The target is a beta-lactamase from an unclassified Campylobacter, possibly a single domain of it.

Target sequence: MRILLACVFMFIQIFADQSDITQEMSALEQGCKNSVAKDCYRLGIIFEMQKNQAKAAEYYNLGCELGNMSACHDFAIISLEIPDANKSKIGD

Starting antibody Fv, numbered sequentially along its heavy (H:) and light (L:) chains: VH: EVQLLESGPELVRLGASVKVSCKASGYTFTDFEMYWVKQSHGKSLEWIGYIYPERGDTSYNQKFKGKATLTVDKSSSTAFMHLNSLTSEDSAVYYCARGLFYGRIATEDMYWGQGTSVTVSS VL: DIVMTQAAPSVPVTPGESVSISCRSSKSLEDLFGNQELYWFLQRPGQSPQLLIYRASNRASGVPDRFSGSGSGTAFTLRISKVEAEDVGVYYCMQMEEMPLTFGGGTKLDVK

All structures and outcomes here are predictions, and real binding may differ.

The first candidate is H:R104T/L:M96F. H:Arg104 forms salt bridges with the target's Glu48 and Asp74 and a hydrogen bond with Tyr60, while L:Met96 grazes Met69 and His73. This variant should bind far less tightly than the starting design, the current lead. No reliable pose emerges. Threonine lacks arginine's reach and charge, a plausible cause, though the phenylalanine may contribute.

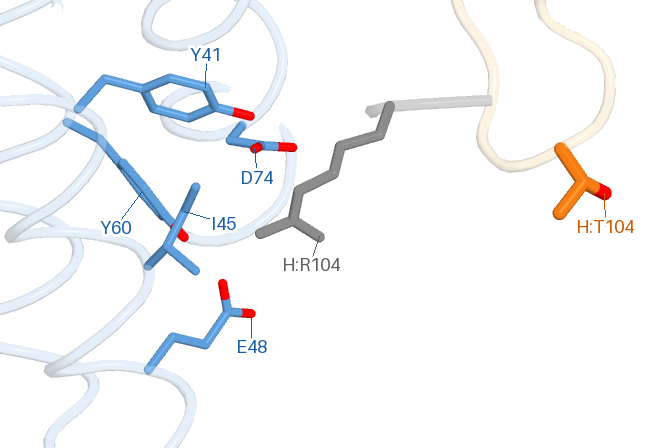
H:R104T overlaid on the lead's pose near Glu48, Tyr60 and Asp74, with the old side chain gray, the new one orange and target residues blue. Dashes in these pictures mark polar contacts in a single prediction; the text goes by what most predictions agree on, which may be fewer bonds.

In H:E33Q/L:L101H, the glutamate being replaced hydrogen-bonds to His73 and the leucine rests on Met69. Set against the current lead, its predicted binding is much inferior. Its placement is uncertain, but a polar histidine may suit the greasy Met69 poorly.

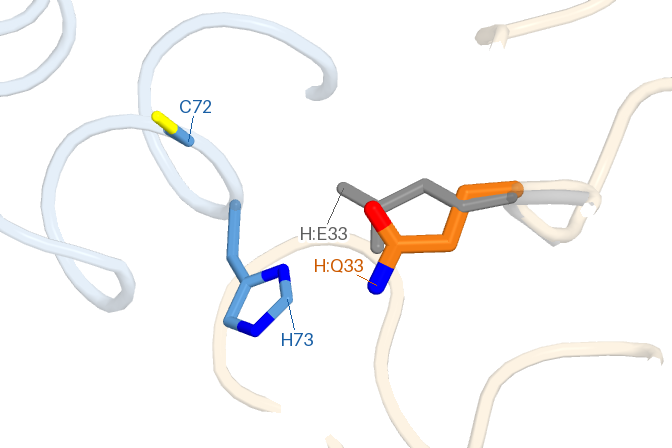
H:E33Q overlaid on the lead's pose near Cys72 and His73.

H:D57P/L:L101A alters that same leucine and an aspartate that brushes Phe75. With these installed, the antibody is expected to prove an equivalent binder, so the lead stays. H:Pro57 nestles against Cys64, Phe75 and Ala76, while L:Ala101 scarcely reaches Met69. H:Arg55 trades packing on Ser79 for a salt bridge with Asp84. Gains and losses may cancel.

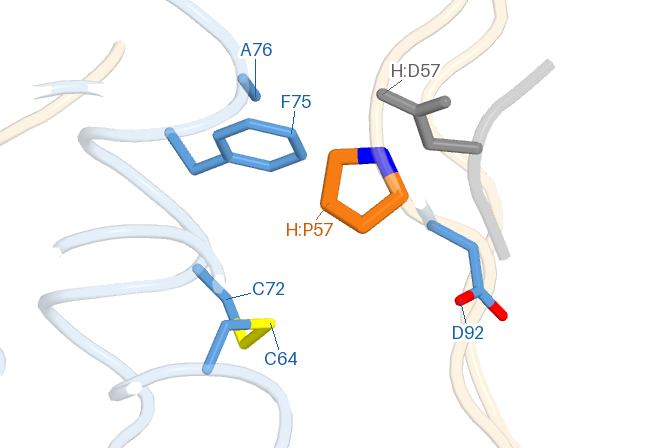
H:D57P beside Cys64, Phe75 and Ala76.

H:F101E/L:E98K replaces a ring lying against His73 and a glutamate skimming Gly67 and Met69. The pair is predicted to bind far more loosely, with no dependable pose. Either the lost aromatic packing or the light-chain charge reversal could be responsible.

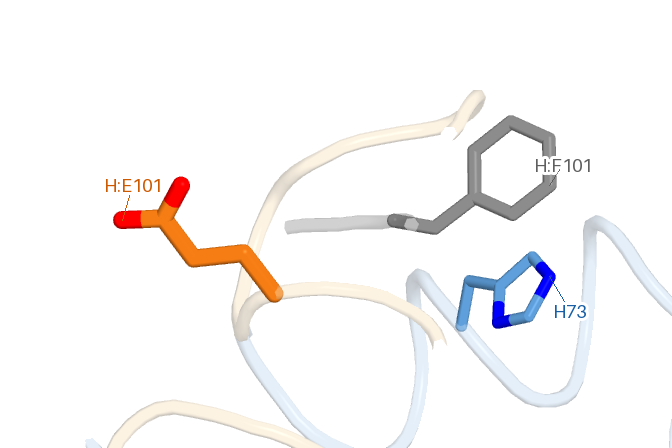
H:F101E overlaid on the lead's pose near His73.

H:E33F/H:R55K changes the glutamate bonded to His73 and an arginine that leans on Ser79, close to the like-charged Lys87. Predicted binding goes up sharply, and this becomes the current lead. H:Phe33 covers Met69, Cys72, His73 and Ala76, and H:Tyr35 now also meets Met69. H:Lys55 hydrogen-bonds to Ser79 and lies against Leu80, still near Lys87. The largely nonpolar patch probably prefers a ring to a carboxylate, although neither change is tested alone.

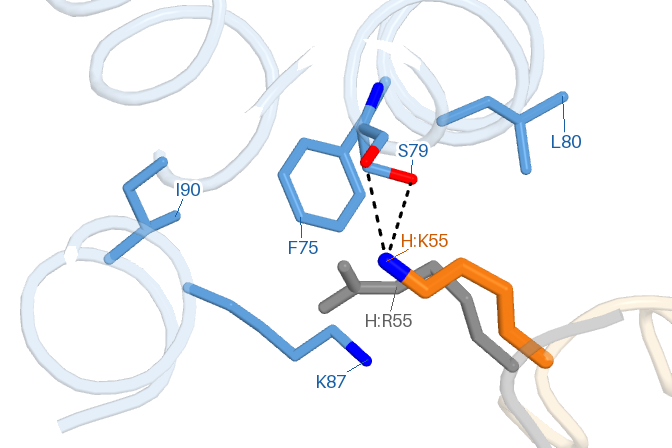
H:R55K beside Ser79, Leu80 and Lys87.

L:E37F changes a residue with no lasting target contact. The variant should bind much less tightly than the current lead. It yields no trustworthy pose, and the contacts do not explain why.

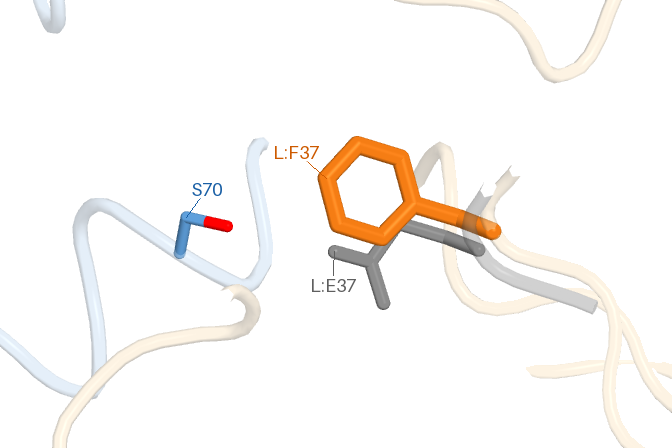
L:E37F overlaid on the lead's pose near Ser70.

In H:Y50D/H:G103L, the original tyrosine sits on Met69 and Cys72, and the glycine lightly touches His73, Asp74 and Ile77. Compared with the current lead, computed binding is far inferior. The complex is too uncertain to read, but aspartate would put charge against a nonpolar surface, and leucine may crowd the glycine's space.

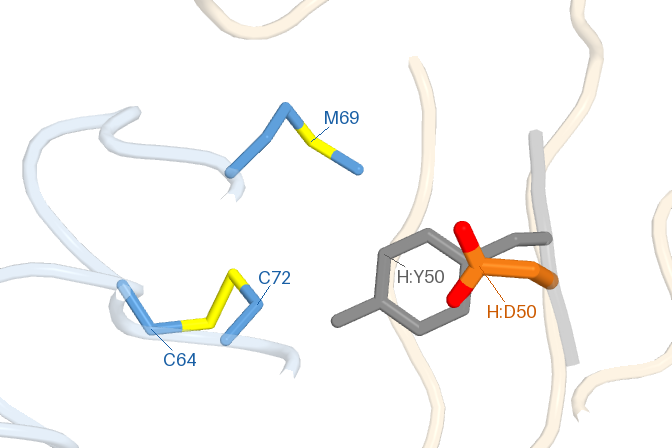
H:Y50D near Cys64, Met69 and Cys72.

H:E54L/H:G103D changes the same glycine and a glutamate resting on Leu80. With both in place, the antibody is predicted to be an inferior binder. H:Leu54 keeps the Leu80 contact and H:Asp103 presses on Ile77, but H:Tyr102 loses Ile77 and H:Arg104 loses its bond to Tyr60. A side chain at H:103 may unsettle its loop neighbours, and this one adds negative charge near Asp74.

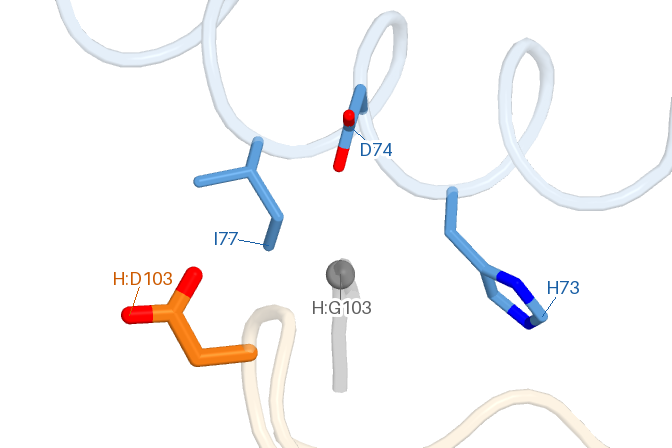
H:G103D beside His73, Asp74 and Ile77.

H:D57E/H:F101V lengthens the aspartate at the edge of Phe75 and shrinks the ring on His73. The model has it binding much more loosely, without a credible pose. Removal of H:Phe101 is again a suspect, though the partner change clouds the reading.

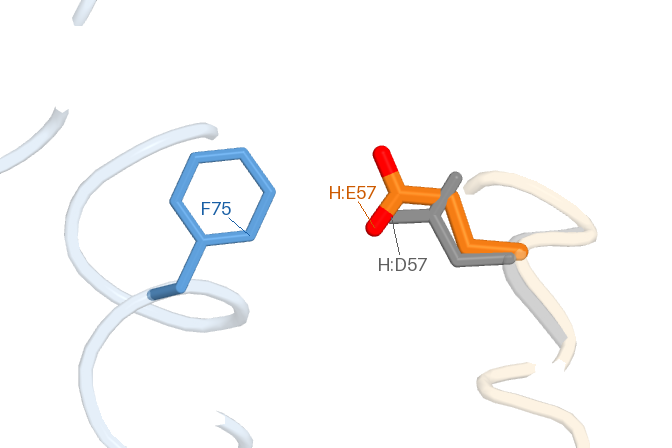
H:D57E overlaid on the lead's pose near Phe75.

H:F33Y adds a hydroxyl to the ring covering Met69, Cys72, His73 and Ala76. Expected binding drops steeply. The tyrosine hydrogen-bonds to the Cys72 backbone and keeps the other packing, except on Met69. Accommodating the hydroxyl probably shifts the ring, at a cost the new bond does not repay.

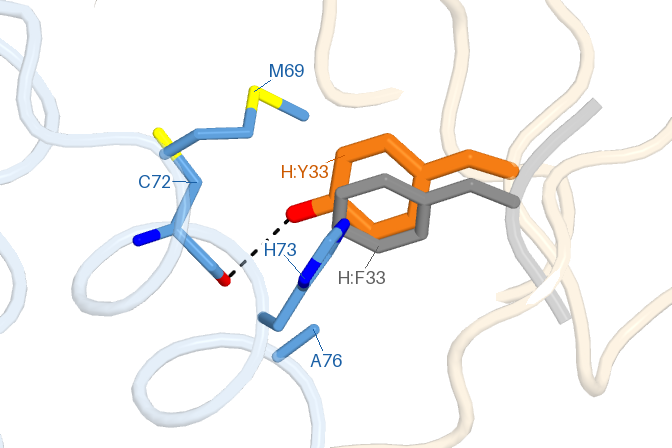
H:F33Y among Met69, Cys72, His73 and Ala76.

H:F101P changes only the ring that lies against His73. This variant should bind far less tightly than the current lead, and no convincing pose is found. Proline may distort the loop, but the similar results with glutamate and valine suggest that the phenylalanine itself matters.

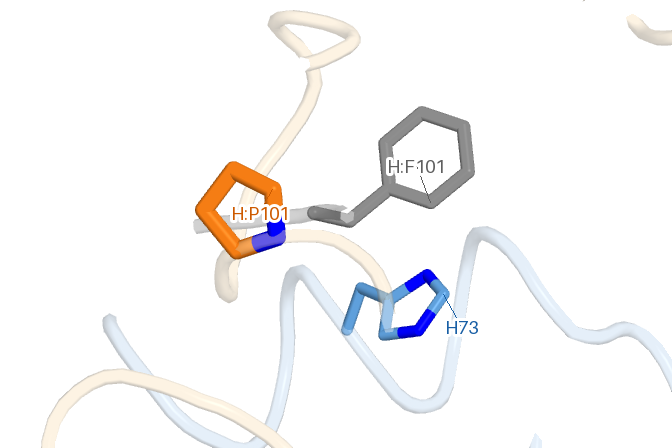
H:F101P overlaid on the lead's pose near His73.

H:K55Y/H:G103T replaces the lysine contacting Ser79 and Leu80 and the glycine bordering His73, Asp74 and Ile77. Against the current lead, its modelled binding is markedly inferior. H:Tyr55 packs against Ser79 and hydrogen-bonds to its backbone and to Lys87, but leaves Leu80. H:Thr103 only brushes Ile77. The contacts hardly explain so large a drop, though every candidate replacing this glycine fares worse, hinting at a need for its small size or flexibility.

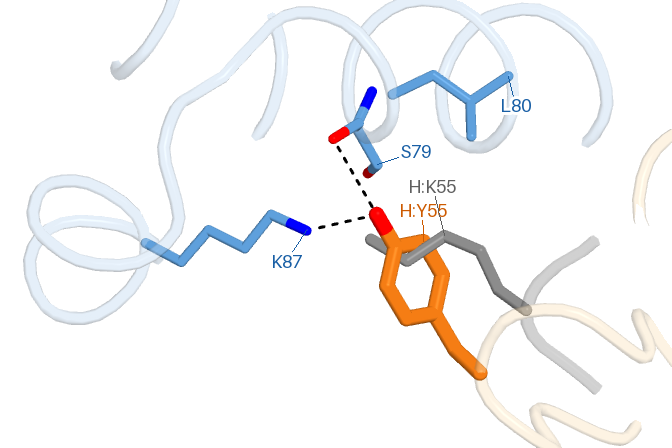
H:K55Y beside Ser79, Leu80 and Lys87.

In H:Y52L/L:L32K, the outgoing tyrosine rests on Ala76 and the outgoing leucine on Lys38, Tyr41 and Arg42. The result is expected to be a far poorer binder, with no well-defined pose. Lysine would face repulsion from Lys38 and Arg42, and leucine may not fill the ring's place.

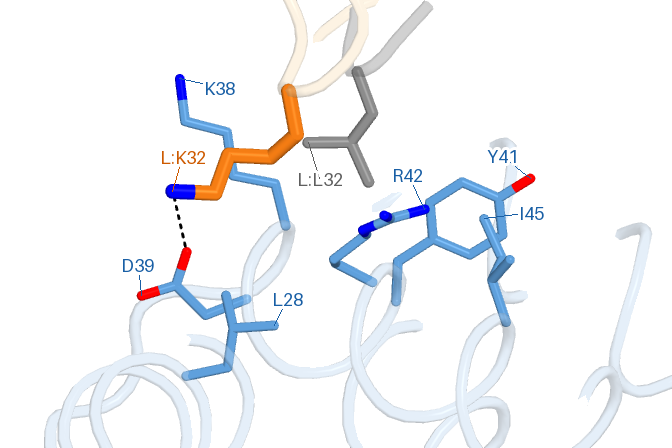
L:L32K near Lys38, Tyr41 and Arg42.

H:Y52F removes just the hydroxyl from that tyrosine on Ala76. It is predicted to bind more tightly and becomes the current lead. H:Phe52 keeps Ala76 and adds Leu80, suggesting that a wholly nonpolar ring settles better on this hydrophobic helix face.

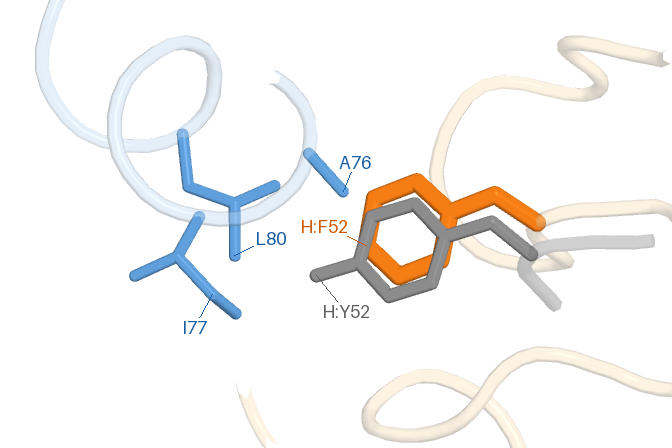
H:Y52F beside Ala76, Ile77 and Leu80.

H:D31I/H:D57L replaces aspartates that graze Ile77 and Phe75, respectively. Predicted binding goes up, and both changes are kept. H:Ile31 only skims Ile77 and Leu80, whereas H:Leu57 packs against Phe75 and Ala76. Swapping charge for hydrocarbon probably suits this surface, as the earlier proline's packing at H:57 also hints, but the two contributions cannot be separated.

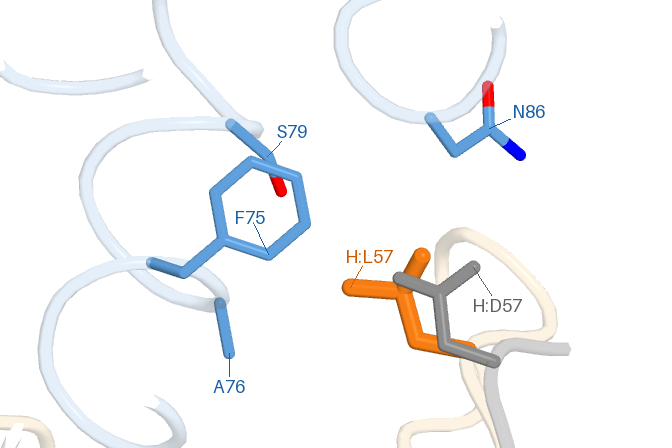
H:D57L beside Phe75, Ala76 and Ser79.

The best design carries H:D31I/H:E33F/H:Y52F/H:R55K/H:D57L and is predicted to bind far better than the start, with a confidently modelled interface.

Final sequences: VH: EVQLLESGPELVRLGASVKVSCKASGYTFTIFFMYWVKQSHGKSLEWIGYIFPEKGLTSYNQKFKGKATLTVDKSSSTAFMHLNSLTSEDSAVYYCARGLFYGRIATEDMYWGQGTSVTVSS VL: DIVMTQAAPSVPVTPGESVSISCRSSKSLEDLFGNQELYWFLQRPGQSPQLLIYRASNRASGVPDRFSGSGSGTAFTLRISKVEAEDVGVYYCMQMEEMPLTFGGGTKLDVK

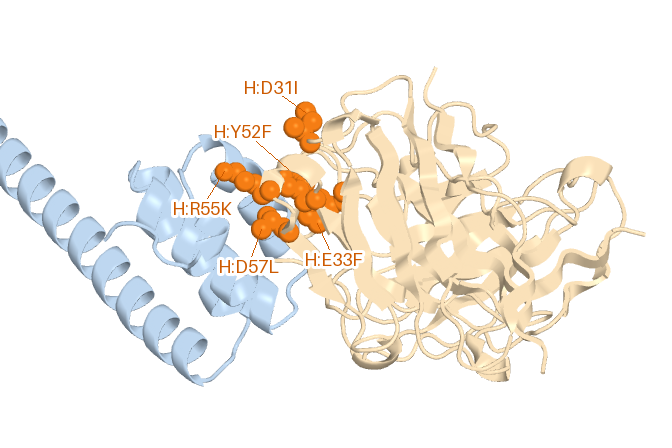
The final complex, with the target pale blue, the binder pale orange and side chains that differ from the start as orange spheres.

The predictions favor nonpolar coverage of the target's helical surface from Met69 to Leu80. That means phenylalanine at H:33 and H:52, where tyrosine does worse, and probably leucine at H:57. The rings of H:Tyr50 on Met69 and Cys72, H:Phe101 on His73 and H:Tyr102 on Ile77 complete the patch. In the light chain, L:Leu32 and L:Phe33 cover Tyr41 and its neighbours, while L:Met99 and L:Leu101 lie against Met69.

Charge appears most useful where it has a partner: H:Arg104 with Glu48 and Asp74, and L:Glu97 with Lys38. H:Lys55 supplies a hydrogen bond at Ser79. The results argue against replacing H:Phe101 or putting phenylalanine at L:37. More tentatively, since these were paired changes, they discourage any side chain at H:103, an acid at H:50, and positive charge facing Lys38 and Arg42.